The binder covered a mostly helical surface of a DUF2240 family protein from Methanomicrobiales, where nonpolar side chains lay beside a short loop and were bordered by lysine and arginine residues.

The target sequence was: MTLRTTIAAPFRHTRKSGMKKNELVYYYALDRKWMSTDQANQLLRRAEEDGLLKQESGIFSPAFDTAAVTIPVGFKPTSAIFERNDPMQELIGRIARARKVEETEIVAEMNKVIREGFDTHLLPPAALVVLAKKYHVSCDDLRDPLRQALRKA

The starting design, an 87-residue minibinder, was: SLSPEERKKLEEELEVITNKVMAVADKLLIESDPKKIEALKKILAERMKEYIDFAKENFPPEDAKIHLKRLEKPAKLIADVLASSNQ

A model of the two together, with the target as the first chain:
């Protein structure tokens, strides 16, 4: 998967088990020039939220076996690594991980917010933002995709 | 007193206004830009006033009271979300 490969690359190339945020941003944006500094910061936030990176005392480390990842010769990520196919499913997953519950429980809670708090008129993307705020889960990078999902509803 | 046909027509018109209110609410809850949030709050207040005025002007008082109560929970939830976003 391109995202896993992109995350694994700096740790494989430096042979480090952990790297500081500025080291990773430098690798992606200045050394490899794969993306902007803003995109590198977005990548790190997504990787942490998706459980691909963990952070402890300012040090990021992979949450998966980077040695098992195949890095093709001449590998360069495309902008596709920043795309979300289903922003609602992504946010449901983030809330579930933060709450340490199954995603089905978050869906049930979302439906309760819609039913009890908004008389069934609130759309699901907005209800998920309510839950994210309630549980202090970041959704800032999902705002635009979620806004587009409102137009489809 | 409203006939069943008159009531159905008025409730359909109120539902149109409800959808206008909730469309703004959906956008407001997702928005993060402070300038856009302030603009959406003003539009929401305008749409809620439209809802309130329609209910008071067209329904008997007991029905109007029920319709107005439908806005209380959404307004509280929106305010709670906005308070946490501004911190």
């Amino acid at each position: 998967m391109t995202l896993r490969t992109t995350i694994a690359a700096p740790f494989r190339h430096t042979r480090k088990s952990g790297m500081k945020k500025n080291e990773l941003v430098y690798y992606y944006a200045l050394d490899r020039k794969w993306m902007s500094t803003d995109q590198a910061n977005q990548l790190l936030r997504r990787a942490e939220e998706d459980g691909l990176l963990k952070q402890e005392s300012g040090i990021f480390s992979p949450a998966f076996d980077t040695a098992a990842v195949t890095i093709p010769v001449g590998f360069k990520p495309t902008s596709a690594i920043f795309e979300r196919n289903d922003p609602m499913q992504e946010l449901i997953g983030r809330i579930a991980r933060a709450r340490k519950v199954e995603e089905t429980e978050i869906v049930a809670e979302m439906n309760k917010v819609i039913r009890e708090g908004f008389d069934t008129h609130l759309l699901p993307p907005a209800a998920l933002v309510v839950l994210a705020k309630k549980y202090h889960v970041s959704c800032d990078d999902l705002r635009d995709p979620l806004r587009q999902a409102l137009r489809k509803a | 007193s409203l006939s069943p046909e008159e009531r159905k027509k008025l409730e359909e018109e109120l539902e149109v206004i409800t959808n206008k209110v909730m469309a703004v609410a959906d956008k407001l809850l997702i928005e993060s830009d402070p300038k856009k949030i302030e603009a959406l709050k003003k539009i929401l207040a305008e749409r809620m006033k439209e809802y309130i005025d329609f209910a008071k002007e067209n329904f008997p008082p007991e029905d109007a009271k029920i319709h107005l109560k439908r806005l209380e929970k959404p307004a509280k939830l929106i305010a709670d979300v906005l308070a946490s976003s501004n911190q």

Helix 1 of the binder ran from the target's His121, across Ala126, to Arg147 and Leu150. Helix 3 covered the target's Gly117, Phe118, Val130 and Lys133. All structures and effects on binding described here were computed rather than measured, with each outcome reflecting how a model judged the predicted interface.

The first variant combined D26F, L77Y and S85R, and it ranked lower than the starting design. The binder's Asp26 had hydrogen-bonded to the backbone of target Leu123, Leu77 had rested against target Gly117 and Phe118, and Ser85 had hydrogen-bonded to target Lys133. The bulkier variant could not be placed reliably, so no single change could be blamed. The starting design remained the parent sequence.

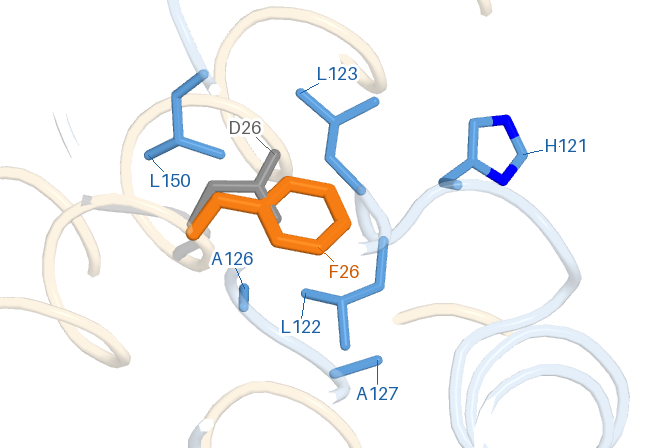
D26F is overlaid on the parent's pose near target Leu123, Ala126 and Leu150, with the old side chain gray, the new one orange and target residues blue. Only one of the repeated predictions is pictured each time, with dashes for its possible hydrogen bonds; the description keeps to bonds found in a majority of the models.

E15L, in helix 1, left predicted binding about the same. The binder's Glu15 had formed a hydrogen bond with target His121, whereas leucine only grazed that residue. The bond therefore seemed to contribute little, and the change was not kept.

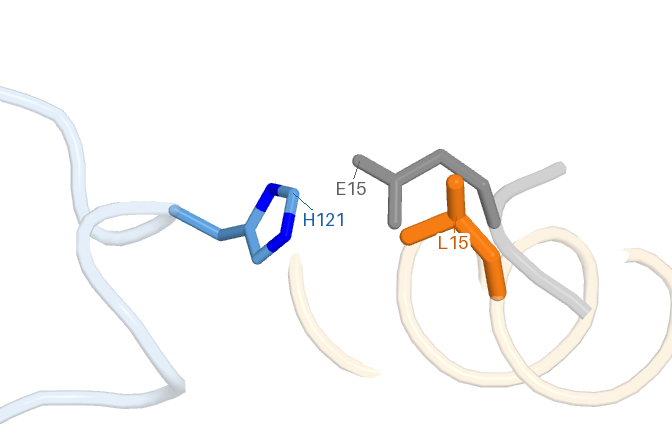
E15L is shown beside target His121.

The predicted effect of L29Q with K73N was negative. In the binder, Leu29 had nestled among target Leu122, Ala126 and Val130, while Lys73 lay against target Gly117. No dependable arrangement emerged for the variant. A polar amide may have suited the nonpolar patch poorly, although L29Q was not tested alone.

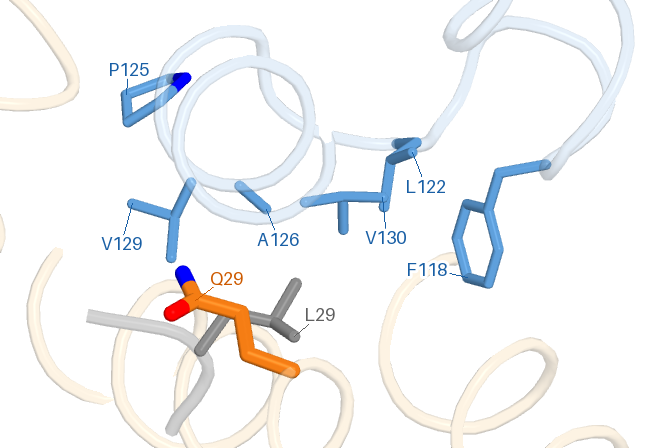
L29Q appears among target Leu122, Ala126 and Val130.

A variant carrying D26I and E31Q was less likely to bind, by the model. An isoleucine side chain could not reproduce the hydrogen bond to target Leu123, and neutral glutamine could not replace the salt bridge from the binder's loop residue Glu31 to target Arg147. Either loss might have mattered, but the new contacts were uncertain.

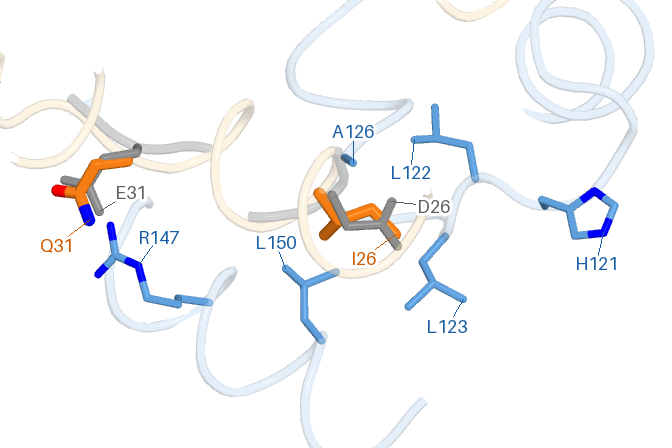
D26I and E31Q are superimposed on the parent's pose near target Leu123 and Arg147.

Together, I30Q, E31W and L77R weakened predicted binding. The binder's Ile30, at the end of helix 1, had occupied a site lined by target Pro125, Ala126, Arg143, Leu146, Arg147 and Leu150. The changes made this position and position 77 polar while removing the salt bridge to target Arg147. With no credible complex to inspect, their effects could not be separated.

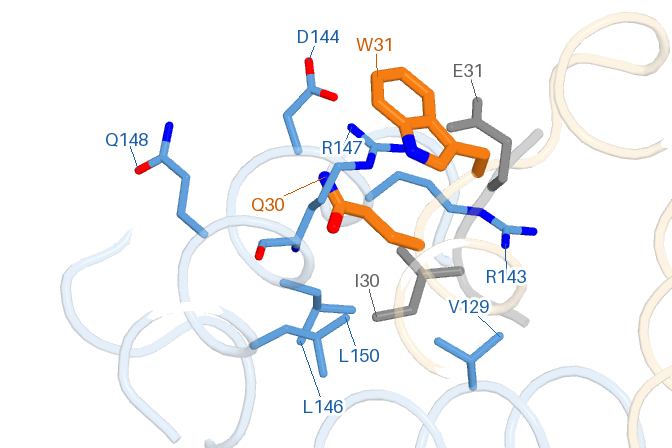
I30Q and E31W are overlaid on the parent's pose beside target Arg143, Leu146 and Arg147.

The combination of E15S, D26M and V81I ranked below the parent sequence. It replaced the binder side chains that hydrogen-bonded to target His121 and Leu123, and enlarged Val81 where it met target Val130 and Lys133. The binding geometry was unresolved. Since position 15 had tolerated leucine, suspicion fell tentatively on the other two changes.

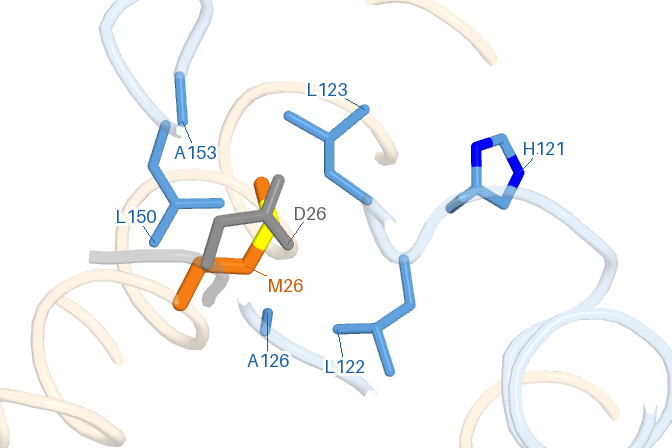
D26M is drawn with target Leu123, Ala126 and Leu150.

I30E alone had a negative predicted effect. It put a carboxylate where the binder's isoleucine had fitted against target Pro125, Leu146 and Leu150, and the model no longer settled on a placement. Although target Arg143 and Arg147 bordered the site, the cost of burying a charge probably outweighed any attraction to them.

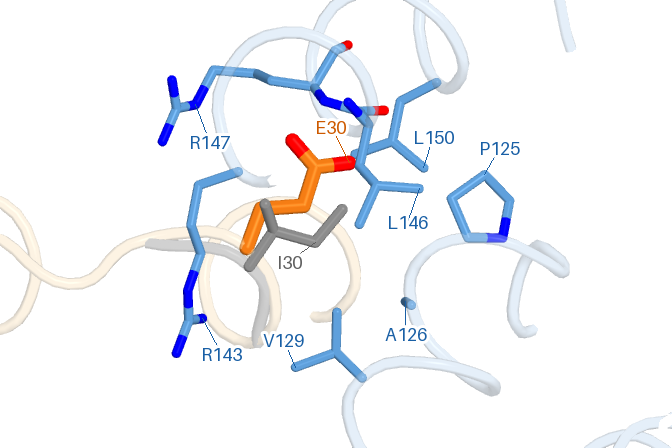
I30E is superimposed on the parent's pose among target Pro125, Arg143, Leu146, Arg147 and Leu150.

With P74E, in helix 3, predicted binding was weaker. The binder's Pro74 had lain against target Phe118, and no trustworthy contacts were obtained for its replacement. Glutamate usually suits a helix better than proline, so the result suggested that its charge or length fitted poorly beside the aromatic ring.

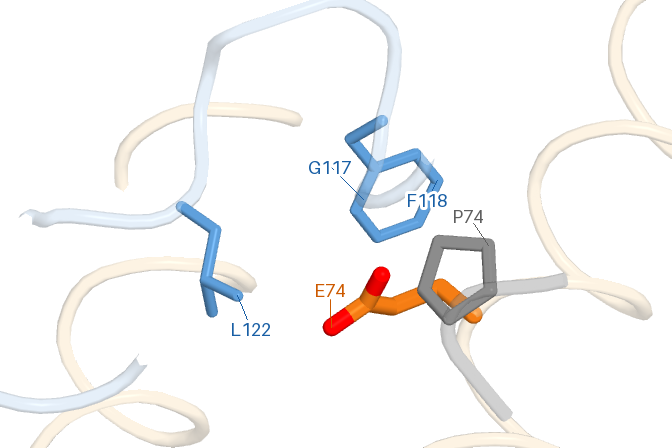
P74E is shown near target Gly117, Phe118 and Leu122.

Pairing E31R with K73P lowered the ranking. The first change turned the binder's acidic partner for target Arg147 into a like charge, and the second put a proline into helix 3 where it touched target Gly117. Repulsion and helix distortion were both plausible, but the modelled complex was too uncertain to distinguish them.

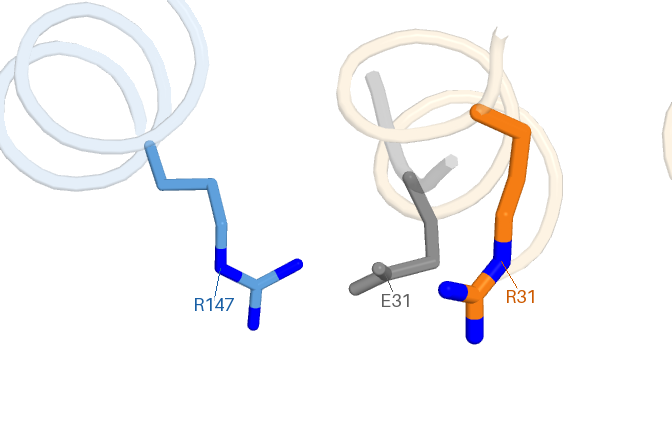
E31R appears beside target Arg147.

The variant with D26E and L29M was less likely to bind, according to the model. Both changes preserved chemical character while lengthening a binder side chain, one facing the backbone of target Leu123 and the other target Leu122, Ala126 and Val130. The variant found no clear position, hinting that reach and shape mattered at one or both sites.

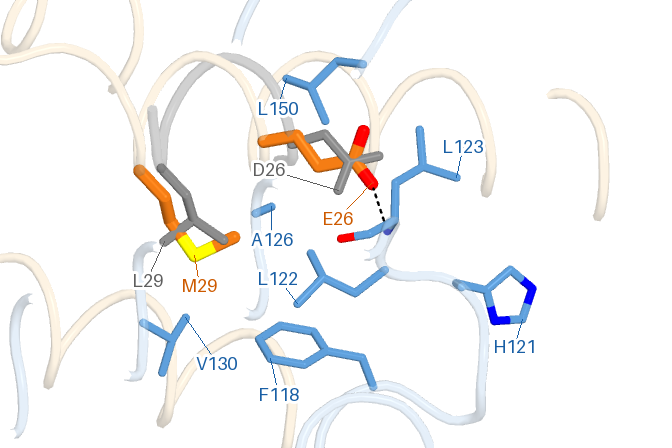
D26E and L29M are drawn with target Leu122, Leu123, Ala126 and Val130.

K27E, in helix 1, strengthened predicted binding. The binder's Lys27 had only brushed target Leu150, whereas Glu27 formed salt bridges with target Arg147 and Arg151. Reversing the charge apparently turned an unfavorable neighbor of these arginines into a partner, making use of a position at the edge of the interface. This variant became the parent sequence.

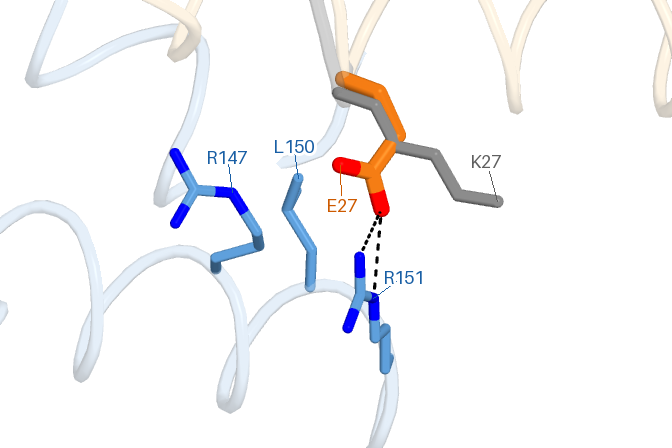
K27E is shown with target Arg147, Leu150 and Arg151.

Against this new parent sequence, R70D with S85F ranked lower. The binder's Arg70 had formed a salt bridge with target Asp119, while Ser85 now made only slight contact with target Lys133. Setting one aspartate opposite another was a likely cost, but without a reliable structure the bulky phenylalanine could not be excluded as a cause.

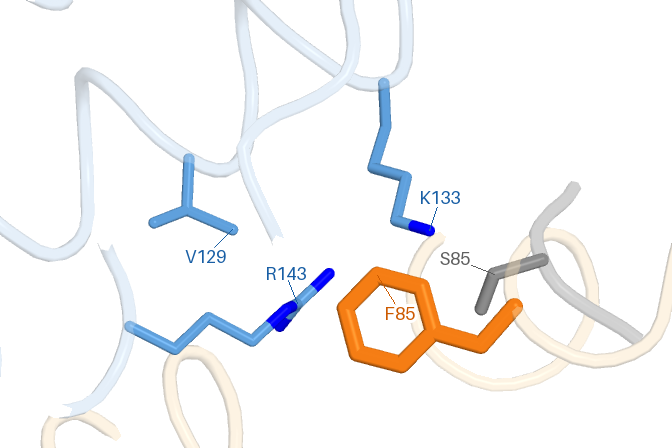
S85F appears near target Val129, Lys133 and Arg143.

For D26F combined with S32Y, the predicted effect was negative. The binder's Phe26 met target Pro125, Ala126, Leu146, Arg147 and Leu150 but lacked the hydrogen bond to Leu123. Binder loop residue 32 moved from target Arg143 to Lys133 and Asp140. Although helix 3 gained contacts, the binder's Leu29 and Ile30 both lost touch with target Ala126, and Ile30 with Pro125 as well. The phenyl ring may have competed for the site that Ile30 already filled.

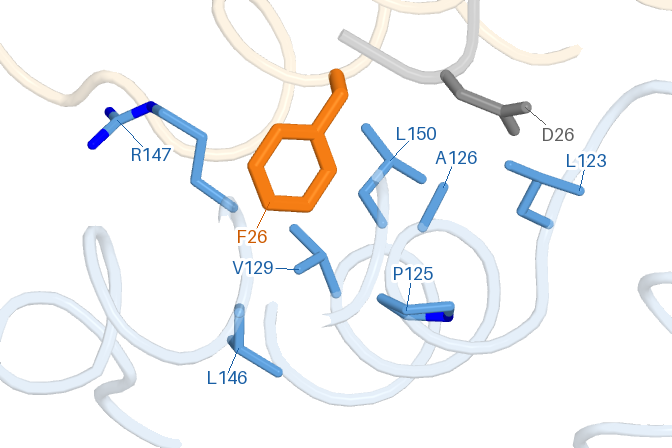
D26F is drawn among target Pro125, Ala126, Leu146 and Leu150.

S84A made no appreciable difference to the ranking. Neither serine nor alanine at this position in helix 3 kept up a contact with the target, which was consistent with the neutral result. The parent sequence was retained.

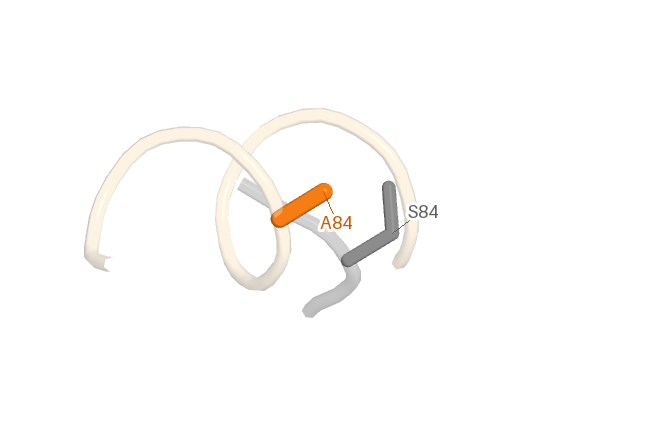
S84A is shown with no target residue close enough to draw.

Predicted binding was far weaker with D26W, E31W and S85D. Large indole rings replaced the binder carboxylates that had engaged the target's Leu123 backbone and Arg147, and the variant could not be positioned with confidence. Lost polar contacts and crowding were likely causes, and any attraction between the new Asp85 and target Lys133 did not compensate.

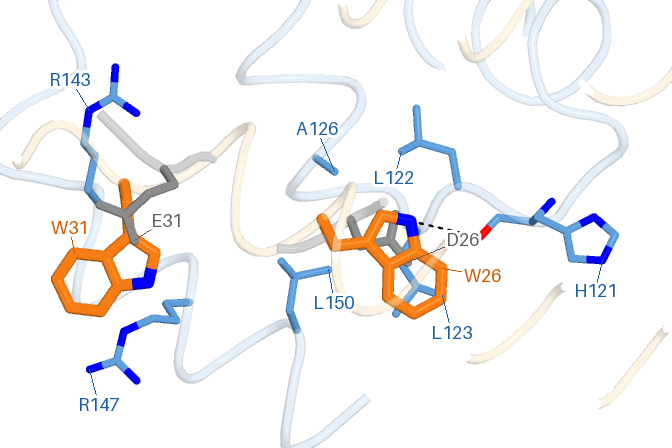
D26W and E31W appear near target Leu123, Arg147 and Leu150.

The single change M22Q made the design far less likely to bind, by the model. In the parent sequence, Met22 reached from helix 1 to target Phe118, His121 and Leu122. Glutamine is similar in size but polar, and it gave no convincing complex. The large loss suggested that this site depended on a hydrophobic side chain.

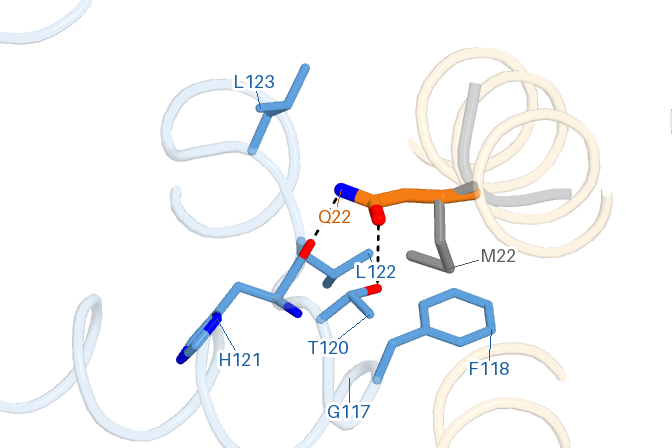
M22Q is shown among target Phe118, His121 and Leu122.

A variant combining H67P, R70K and L77I, all in helix 3, ranked higher. The binder's Leu77 had by now only skimmed target Val113 and Val130, whereas Ile77 sat against Gly117, Phe118 and Val130. Lys70 preserved the binder's salt bridge to target Asp119, and position 67 had no lasting target contact before or after. Closer packing by isoleucine was a reasonable explanation, though it was not isolated. All three changes entered the parent sequence.

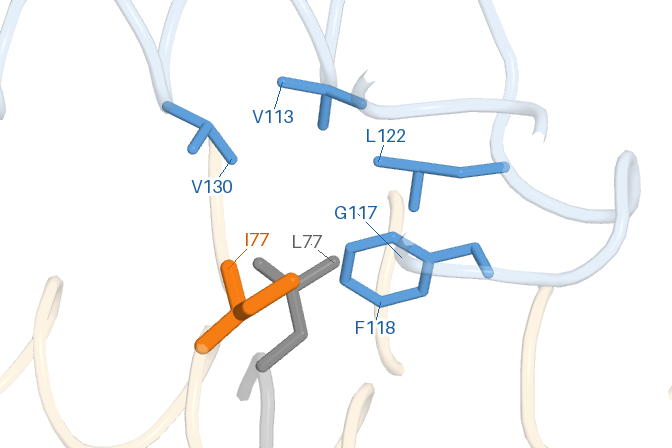
L77I is drawn with target Val113, Gly117, Phe118 and Val130.

T18V and P74A together had a positive predicted effect. Binder residue 18 still touched target His121, residue 74 still touched target Phe118, and Lys70 gained packing against target Asp119. These similar contacts explained little. Alanine may have steadied helix 3, or valine may have offered the histidine a better nonpolar surface. Both changes were carried forward.

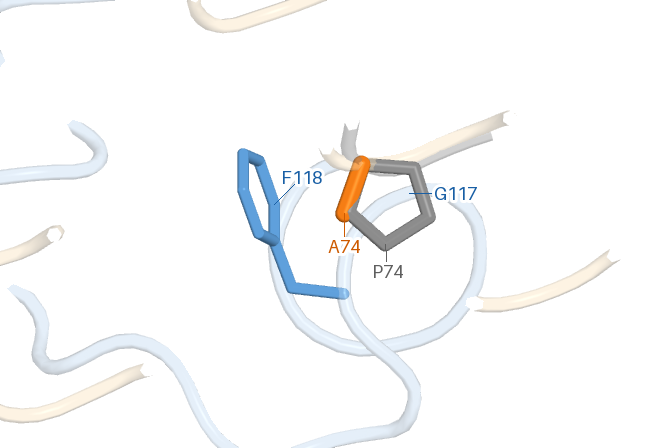
P74A appears beside target Gly117 and Phe118.

With V81A, the design ranked far below the parent sequence. The binder's Val81 had spanned target Val130 and Lys133, but alanine reached only Val130. Elsewhere, binder Leu29 lost its contact with target Leu122 and its backbone hydrogen bond to Arg143, and binder Ile77 parted from target Gly117. New contacts from binder Val18 and Tyr51 to target Phe118, and from Met22 to target Leu122, did not offset this. The smaller side chain seemed to have let the interface shift, and the change was discarded.

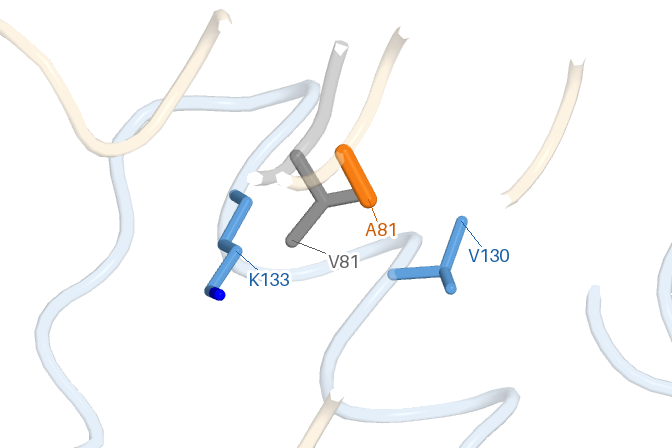
V81A is shown with target Val130 and Lys133.

The best design overall carried T18V, K27E, H67P, R70K, P74A and L77I. It ranked far higher than the starting design, although confidence in its predicted interface was moderate.

Its sequence was: SLSPEERKKLEEELEVIVNKVMAVADELLIESDPKKIEALKKILAERMKEYIDFAKENFPPEDAKIPLKKLEKAAKIIADVLASSNQ

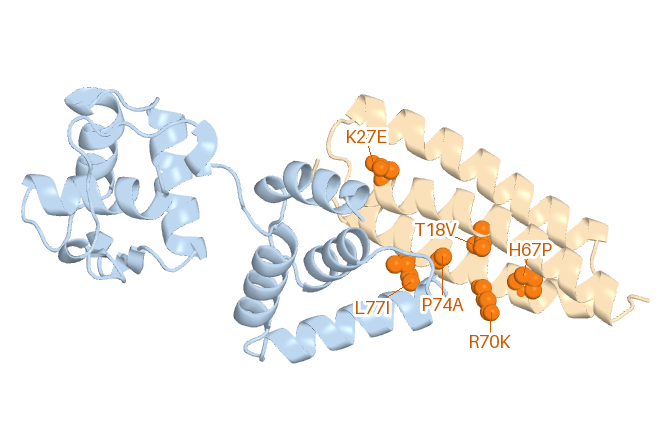
The whole final complex is shown with the target pale blue, the binder pale orange and the side chains that differ from the start as orange spheres.

Taken together, the predictions favored a binder with a closely fitted nonpolar face: Met22 against target Phe118 and His121, Ile30 between target Pro125 and Leu150, and Val81 against target Val130 and Lys133. Evidence from combined changes also supported the binder's Val18, Leu29, Ala74 and Ile77. Around this face, the predictions favored Asp26 for the backbone of target Leu123, glutamates at binder positions 27 and 31 for target Arg151 and Arg147, and a basic residue at 70 for target Asp119, although only Glu27 was tested alone. Binder positions 15 and 84 tolerated the single changes tried. The choices to avoid, by the model, were polar or charged side chains at 22 and 30, glutamate at 74, a smaller residue at 81 and, less certainly, any replacement for Asp26 or Glu31.